Side-chain changes in a minibinder against the ZU5 domain of SH3 domain-binding protein 4

This site on the ZU5 domain of human SH3 domain-binding protein 4 mixes hydrophobic side chains with charges and exposed backbone, much of it in loops. A binder has to cover the nonpolar surface without leaving polar groups stripped of water and unpaired. All structures and binding changes described here are computational predictions, not experimental observations.

Target sequence: TNIVCKLDSSGGAVQLPDTSISIHVPEGHVAPGETQQISMKALLDPPLELNSDRSCSISPVLEVKLSNLEVKTSIILEMKVSAEIKNDLFSKSTVGLQCLRSDSKEGPYVSVPLNCSCGDTVQAQLHNLEPCMYVAVV

Starting binder, a helical protein of 94 residues: PSKAEEKKQVKEISAQFSGTEMEILKIGVKNAMVIAGGSKKSLPTMVRSAFNFFRRLMLMYFEGKGYSLSAAKKVVKREKPRVMRMAREMLLNN

Structure prediction before any mutation:
């Protein structure tokens, strides 16, 4: 699954089809008259390092590319994950949601700050705009 | 943990496994469908995803009950073929 979308300075939201993954681009992220092209692609086979005794991917690995790296505002990645991970069965366990970023499909994957993890939503600011991978894990 | 203690824990975990496996597997299958967006073209990938999530959750569950990770891992490994068949059936029947 993939999408390529062109945006102007008015911004908008780009949603990967048939998923709950979206990128939110504020008005003014590029100068008037300039455009942004956002490419998103879902990779269904996560690298082995994401599935271990203490970690498991709960989203596809998302490949993100931007054509215009001179961005003036925050760009927000949002993913809905299964709310079932907050099940009572795990009340005695520490369950943490993380968003990870990597420069390549193979890693290394490094945690990035979450803006919000309310309910079943993981939201992170894109910090490094070079083409990269994002994934949610538990 | 001694070999004797681990063997005891494996037995205790085994006795409890069937009572929780279906609930946790349902969570794993639901998550796999969310990731795939419902596509059955990637069934082997979805089955692996469902099992990986199931495994992580079972390890958390038994660790939260005070069992060693190594004992829980042994039981999950032993049950893997059966659980993956269950996951496949659940994904096909969705």

Each round alters the best binder so far, called the parent, and is compared with it.

Round 1 changes Ile24 to Tyr, Phe53 to Gln and Leu59 to Lys, and predicted affinity falls sharply. In the parent, Ile24 lies against target Leu89 and Phe90, Phe53 against target Cys56, Ile58, Ile85 and Val138, and Leu59 against target Asp53. The variant cannot be placed reliably. A polar amide at the hydrophobic patch is a plausible cause, but the three changes are not separated.

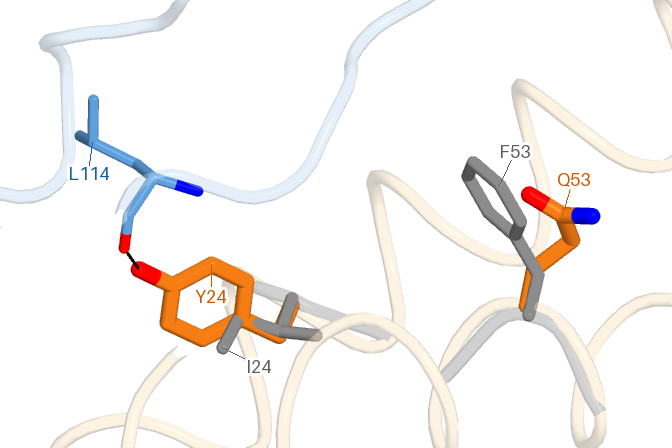
Phe53 to Gln and Ile24 to Tyr near target Leu114, with the parent overlaid on the new pose, old side chains gray, new ones orange and target residues blue. The close-ups each come from a single predicted structure, whose polar contacts are dashed; the discussion ignores those that don't recur across predictions.

Round 2 changes Asn31 to Gln, Val34 to Ala and Ile35 to Met, and ranks about level with the parent, which stays. Gln31 hydrogen bonds to the backbone of target Ile58 and Ser82, Ala34 makes no lasting contact, and Met35 trades target Pro60 for Ser57. Binder Arg48 loses its salt bridge to target Asp45, so gains and losses may cancel.

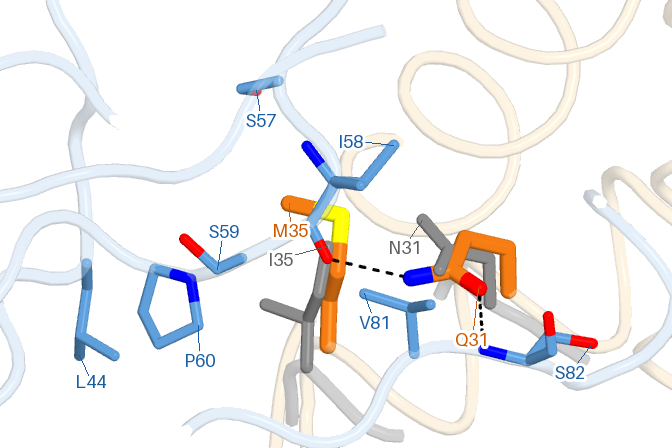
Ile35 to Met and Asn31 to Gln, with target Ile58, Ser59 and Ser82.

In round 3, Met60 to Gly is predicted to be severely damaging. Met60, in helix 2, rests on target Phe90 and Val95, and without it no trustworthy pose emerges. Glycine removes that packing and may also loosen the helix.

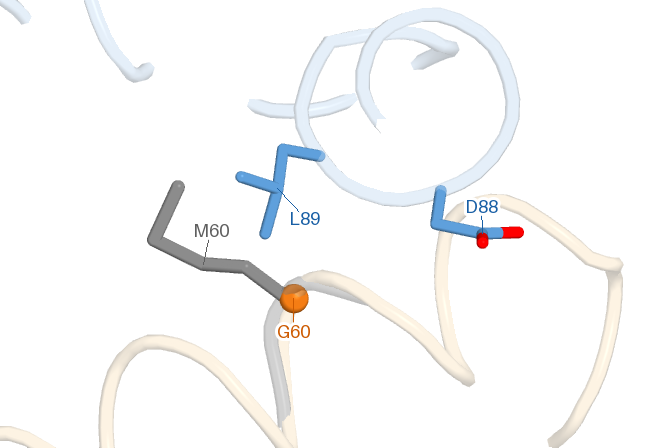
Met60 to Gly near target Asp88 and Leu89, with the parent overlaid on the new pose.

In round 4, Leu69 to Arg is predicted to be tolerated, without benefit. This helix 3 position still touches target Asp53 and now reaches target Arg54, whose like charge may offset the added contact.

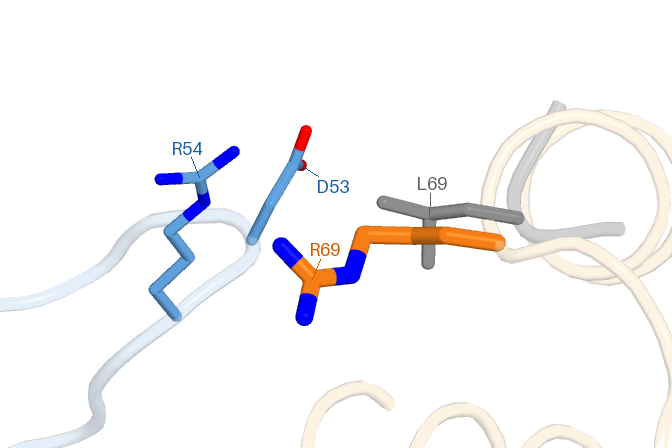
Leu69 to Arg, with target Asp53 and Arg54.

Round 5 changes Tyr61 to Phe, and predicted affinity hardly moves. Either ring in helix 2 leans on target Leu89, suggesting that the hydroxyl adds little. The starting binder remains the parent.

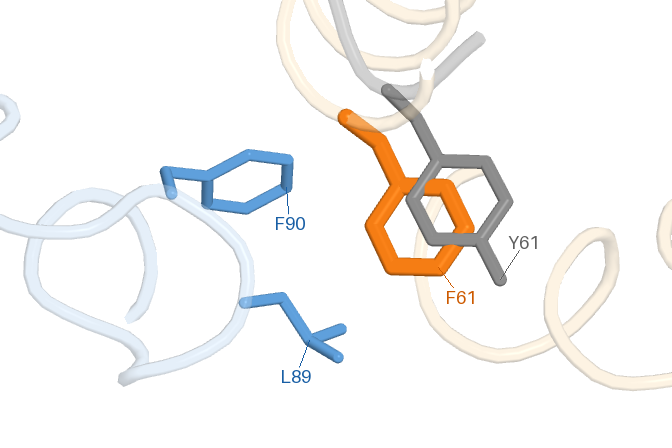
Tyr61 to Phe, with target Leu89 and Phe90.

Round 6 changes Ser49 to Asn, and predicted affinity rises slightly. Serine at this helix 2 position has no consistent partner, whereas the longer amide hydrogen bonds to the backbone of target Leu44, a likely source of the gain. Asn49 is carried forward.

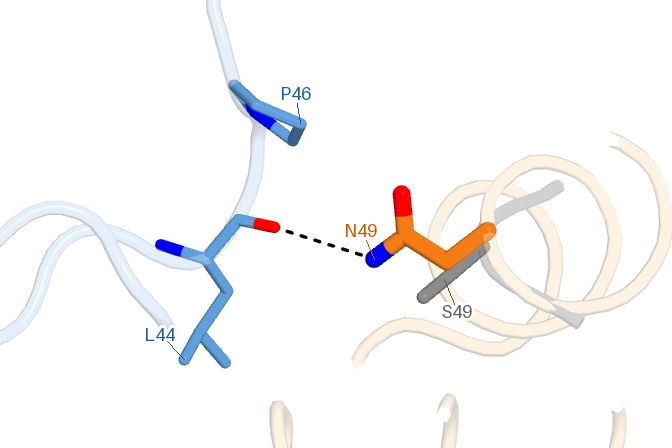
Ser49 to Asn, with target Leu44 and Pro46.

In round 7, the Gly38 to Arg variant is predicted to bind more weakly. The loop glycine only grazes target Asp18, while arginine forms a salt bridge with it. However, helix 1 loses contacts with target Glu84, Leu89 and Phe90 as it picks up Lys92. The loop may need glycine's flexibility to seat that helix.

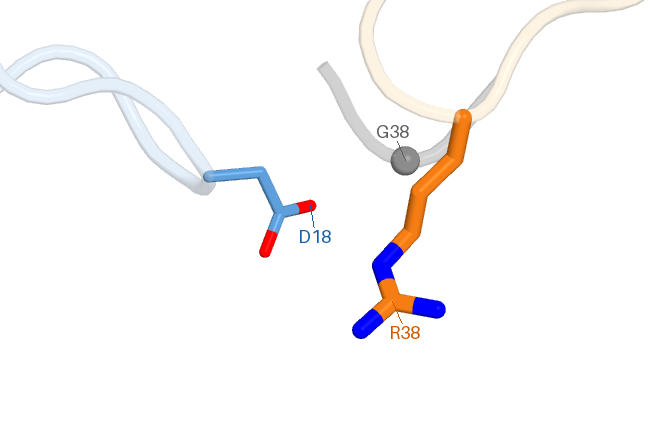
Gly38 to Arg, with target Asp18.

Round 8 changes Lys7 to Glu, Glu23 to Arg and Ile35 to Met, and the ranking is essentially unchanged. Position 7 stays off the target, Arg23 retains the contact with target Leu89, and Met35 keeps target Ile58 and Ser59 but loses Leu44 and Pro60. Salt bridges to target Glu84 and Asp45 also disappear, and the set is not kept.

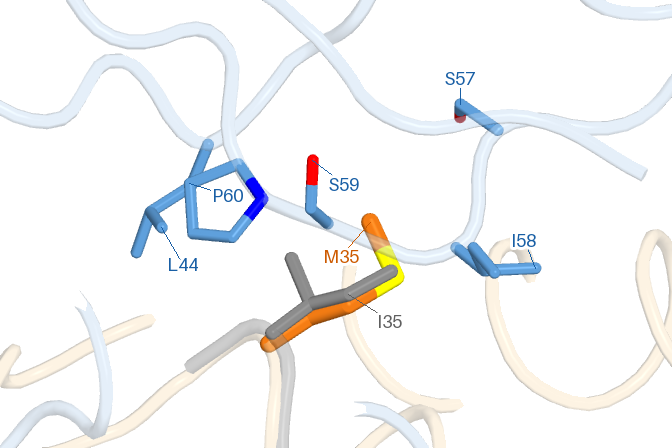
Ile35 to Met, with target Leu44, Ile58, Ser59 and Pro60.

Round 9 changes Ile35 to Val, Thr45 to His and Leu69 to Trp, and ranks worse. The shorter valine no longer reaches target Leu44 or Pro60. His45 also leaves target Leu44, though it hydrogen bonds to target Asp45, and Trp69 extends onto target Arg54. Thinner hydrophobic packing may contribute, but no single change can be blamed.

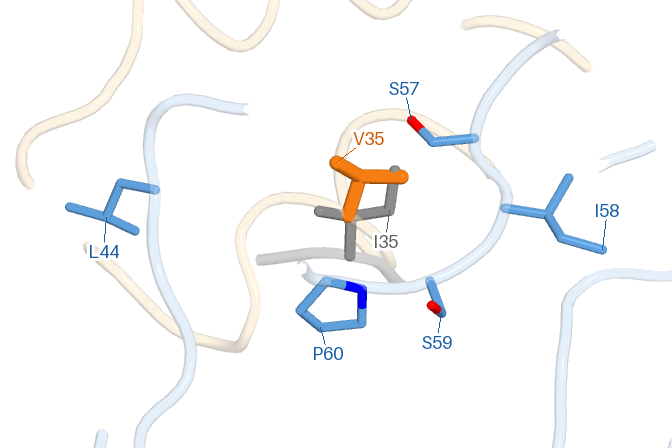
Ile35 to Val, with target Leu44, Ile58, Ser59 and Pro60.

In round 10, Gly64 to Thr is predicted to be neutral and is not retained. Glycine in helix 2 only brushes target Ser93, and threonine merely skims target Lys92 and Ser93, as befits a peripheral position.

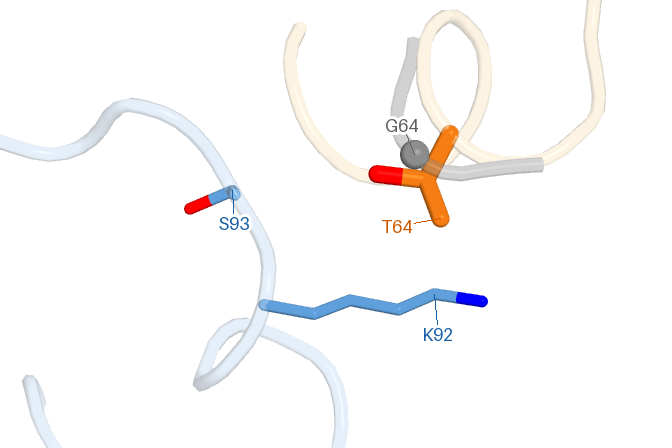
Gly64 to Thr, with target Lys92 and Ser93.

Round 11 changes Ile35 to Met alone, and the variant is predicted to bind more tightly. This helix 1 position keeps target Ile58, Ser59 and Pro60 and loses Leu44, so its own contacts do not explain the gain. The flexible, unbranched chain may let its neighbours settle: binder Asn31 now hydrogen bonds to the backbone of target Ile58, and binder Val34 meets target Lys80. The accompanying changes in rounds 2 and 8 may have masked this benefit. Met35 joins the parent.

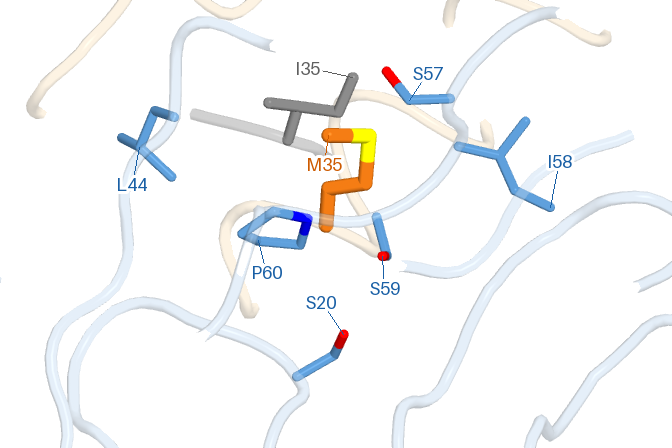
Ile35 to Met, with target Ser20, Leu44 and Ser57 through Pro60.

Round 12 changes Ile24 to Ala, Ser42 to His and Phe53 to Leu, a combination predicted to be advantageous. Position 24 shifts from target Leu89 to Phe90, and the loop residue His42 lies against target Leu44, which serine scarcely reaches. Leu53 keeps target Cys56 and Ile58 while exchanging Val138 for Ile85. Binder Ile27 gains target Glu84 and Phe90, although binder Met60 draws away from that ring. Smaller nonpolar residues may let the helices fit more closely, but the credit belongs to the set, and all three are carried forward.

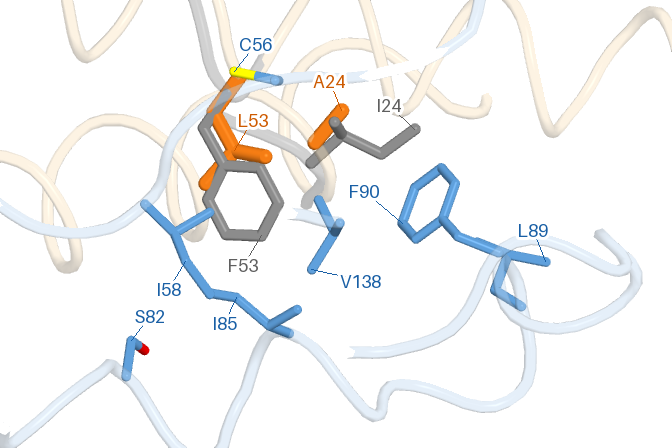
Phe53 to Leu and Ile24 to Ala, with target Cys56, Ile58, Ile85, Leu89 and Phe90.

In round 13, Arg56 to Met leaves predicted affinity about the same. Arginine in helix 2 runs along target Arg54, Ser55 and Cys56 and hydrogen bonds to the backbone of target Asp53 and Arg54. Methionine gives up those bonds but keeps the packing and adds target Val138, apparently an even trade.

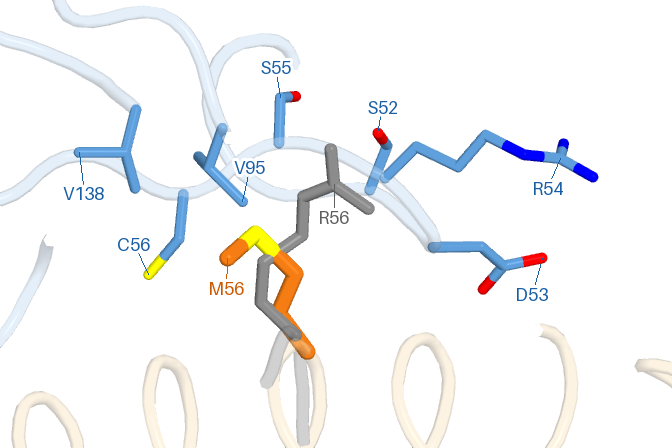
Arg56 to Met, with target Ser52 through Cys56 and Val138.

Round 14 changes Arg56 to Phe, which is also predicted to be tolerated. The ring covers the same loop and reaches target Val95 and Val138. Nonpolar contact again seems to compensate for the hydrogen bonds, and the parent keeps arginine.

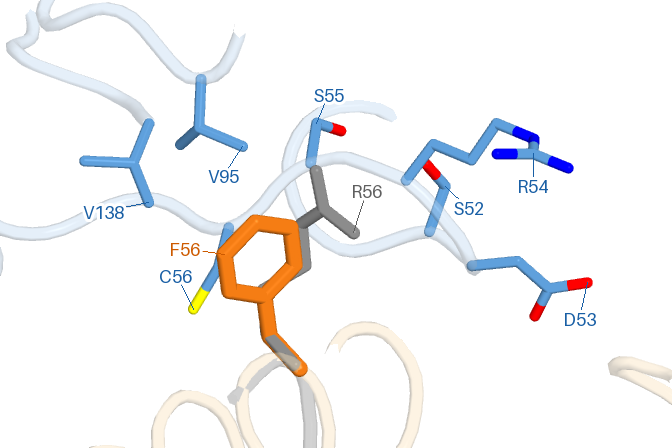
Arg56 to Phe, with target Ser52 through Cys56, Val95 and Val138.

Round 15 changes Asn52 to Tyr and ranks alongside the parent. From helix 2, tyrosine keeps target Asn51 and adds Pro46, but the extra contact brings no clear advantage and the change is dropped.

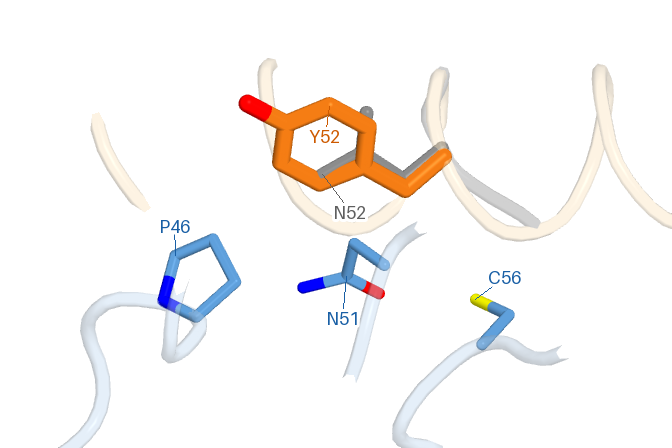
Asn52 to Tyr, with target Pro46, Asn51 and Cys56.

In round 16, Thr20 to Val makes little predicted difference and is not adopted. Swapping hydroxyl for methyl extends this helix 1 contact from target Phe90 to include Leu89. Binder Lys30 loses its salt bridge to target Glu84, possibly offsetting that gain.

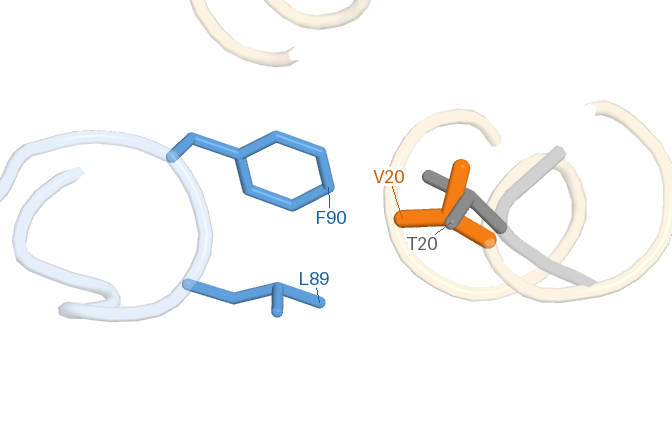
Thr20 to Val, with target Leu89 and Phe90.

Round 17 changes Glu23 to Gln, Arg56 to Phe and Met60 to His, and predicted affinity holds steady. Gln23 preserves a hydrogen bond to target Asn87, and Phe56 again trades backbone bonds for packing. Met60 has only a glancing contact with target Phe90 in this parent, whereas His60 hydrogen bonds to the backbone of target Ser93 and Thr94. Methionine therefore seems replaceable in this setting, although the parent stays.

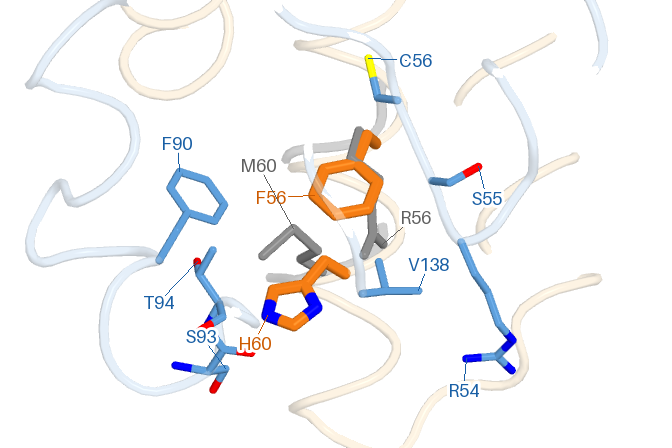
Arg56 to Phe and Met60 to His, with target Arg54, Cys56, Phe90, Ser93 and Thr94.

The best design comes from round 12 and carries Ile24 to Ala, Ile35 to Met, Ser42 to His, Ser49 to Asn and Phe53 to Leu. It ranks far better than the start, and its interface is predicted with moderate confidence.

Final sequence: PSKAEEKKQVKEISAQFSGTEMEALKIGVKNAMVMAGGSKKHLPTMVRNAFNLFRRLMLMYFEGKGYSLSAAKKVVKREKPRVMRMAREMLLNN

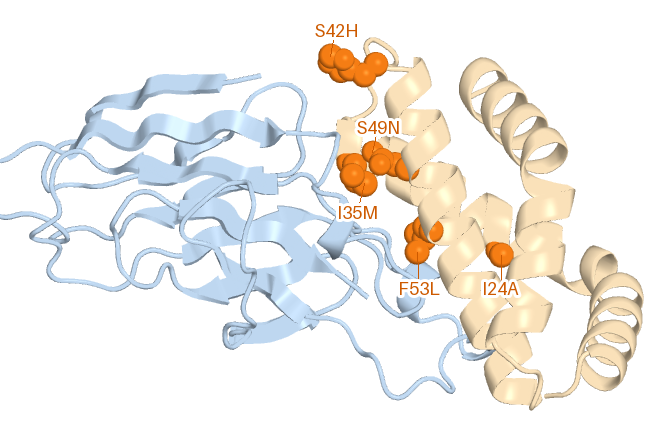
The final complex, with the target pale blue, the binder pale orange and side chains that differ from the start as orange spheres.

The predictions favor a nonpolar centre, with binder Ala24, Ile27, Leu53, Leu57 and an aromatic residue at 61 together covering target Ile58, Ile85, Leu89 and Phe90. They prefer methionine at 35 against target Ile58 through Pro60 and, slightly, asparagine at 49 for the backbone of target Leu44. His42 also meets that leucine, but is supported only jointly with Ala24 and Leu53. Binder Asn31 bonds to target backbone, while binder Lys30, Arg48, Arg55, Glu63 and Lys73 pair with surrounding charges. Position 56 accepts a large side chain, charged or nonpolar, and the single changes at 20, 52, 64 and 69 offer no predicted gain. The predictions argue against glycine at 60 and arginine at 38 and, less certainly, against the combinations containing glutamine at 53 or valine at 35.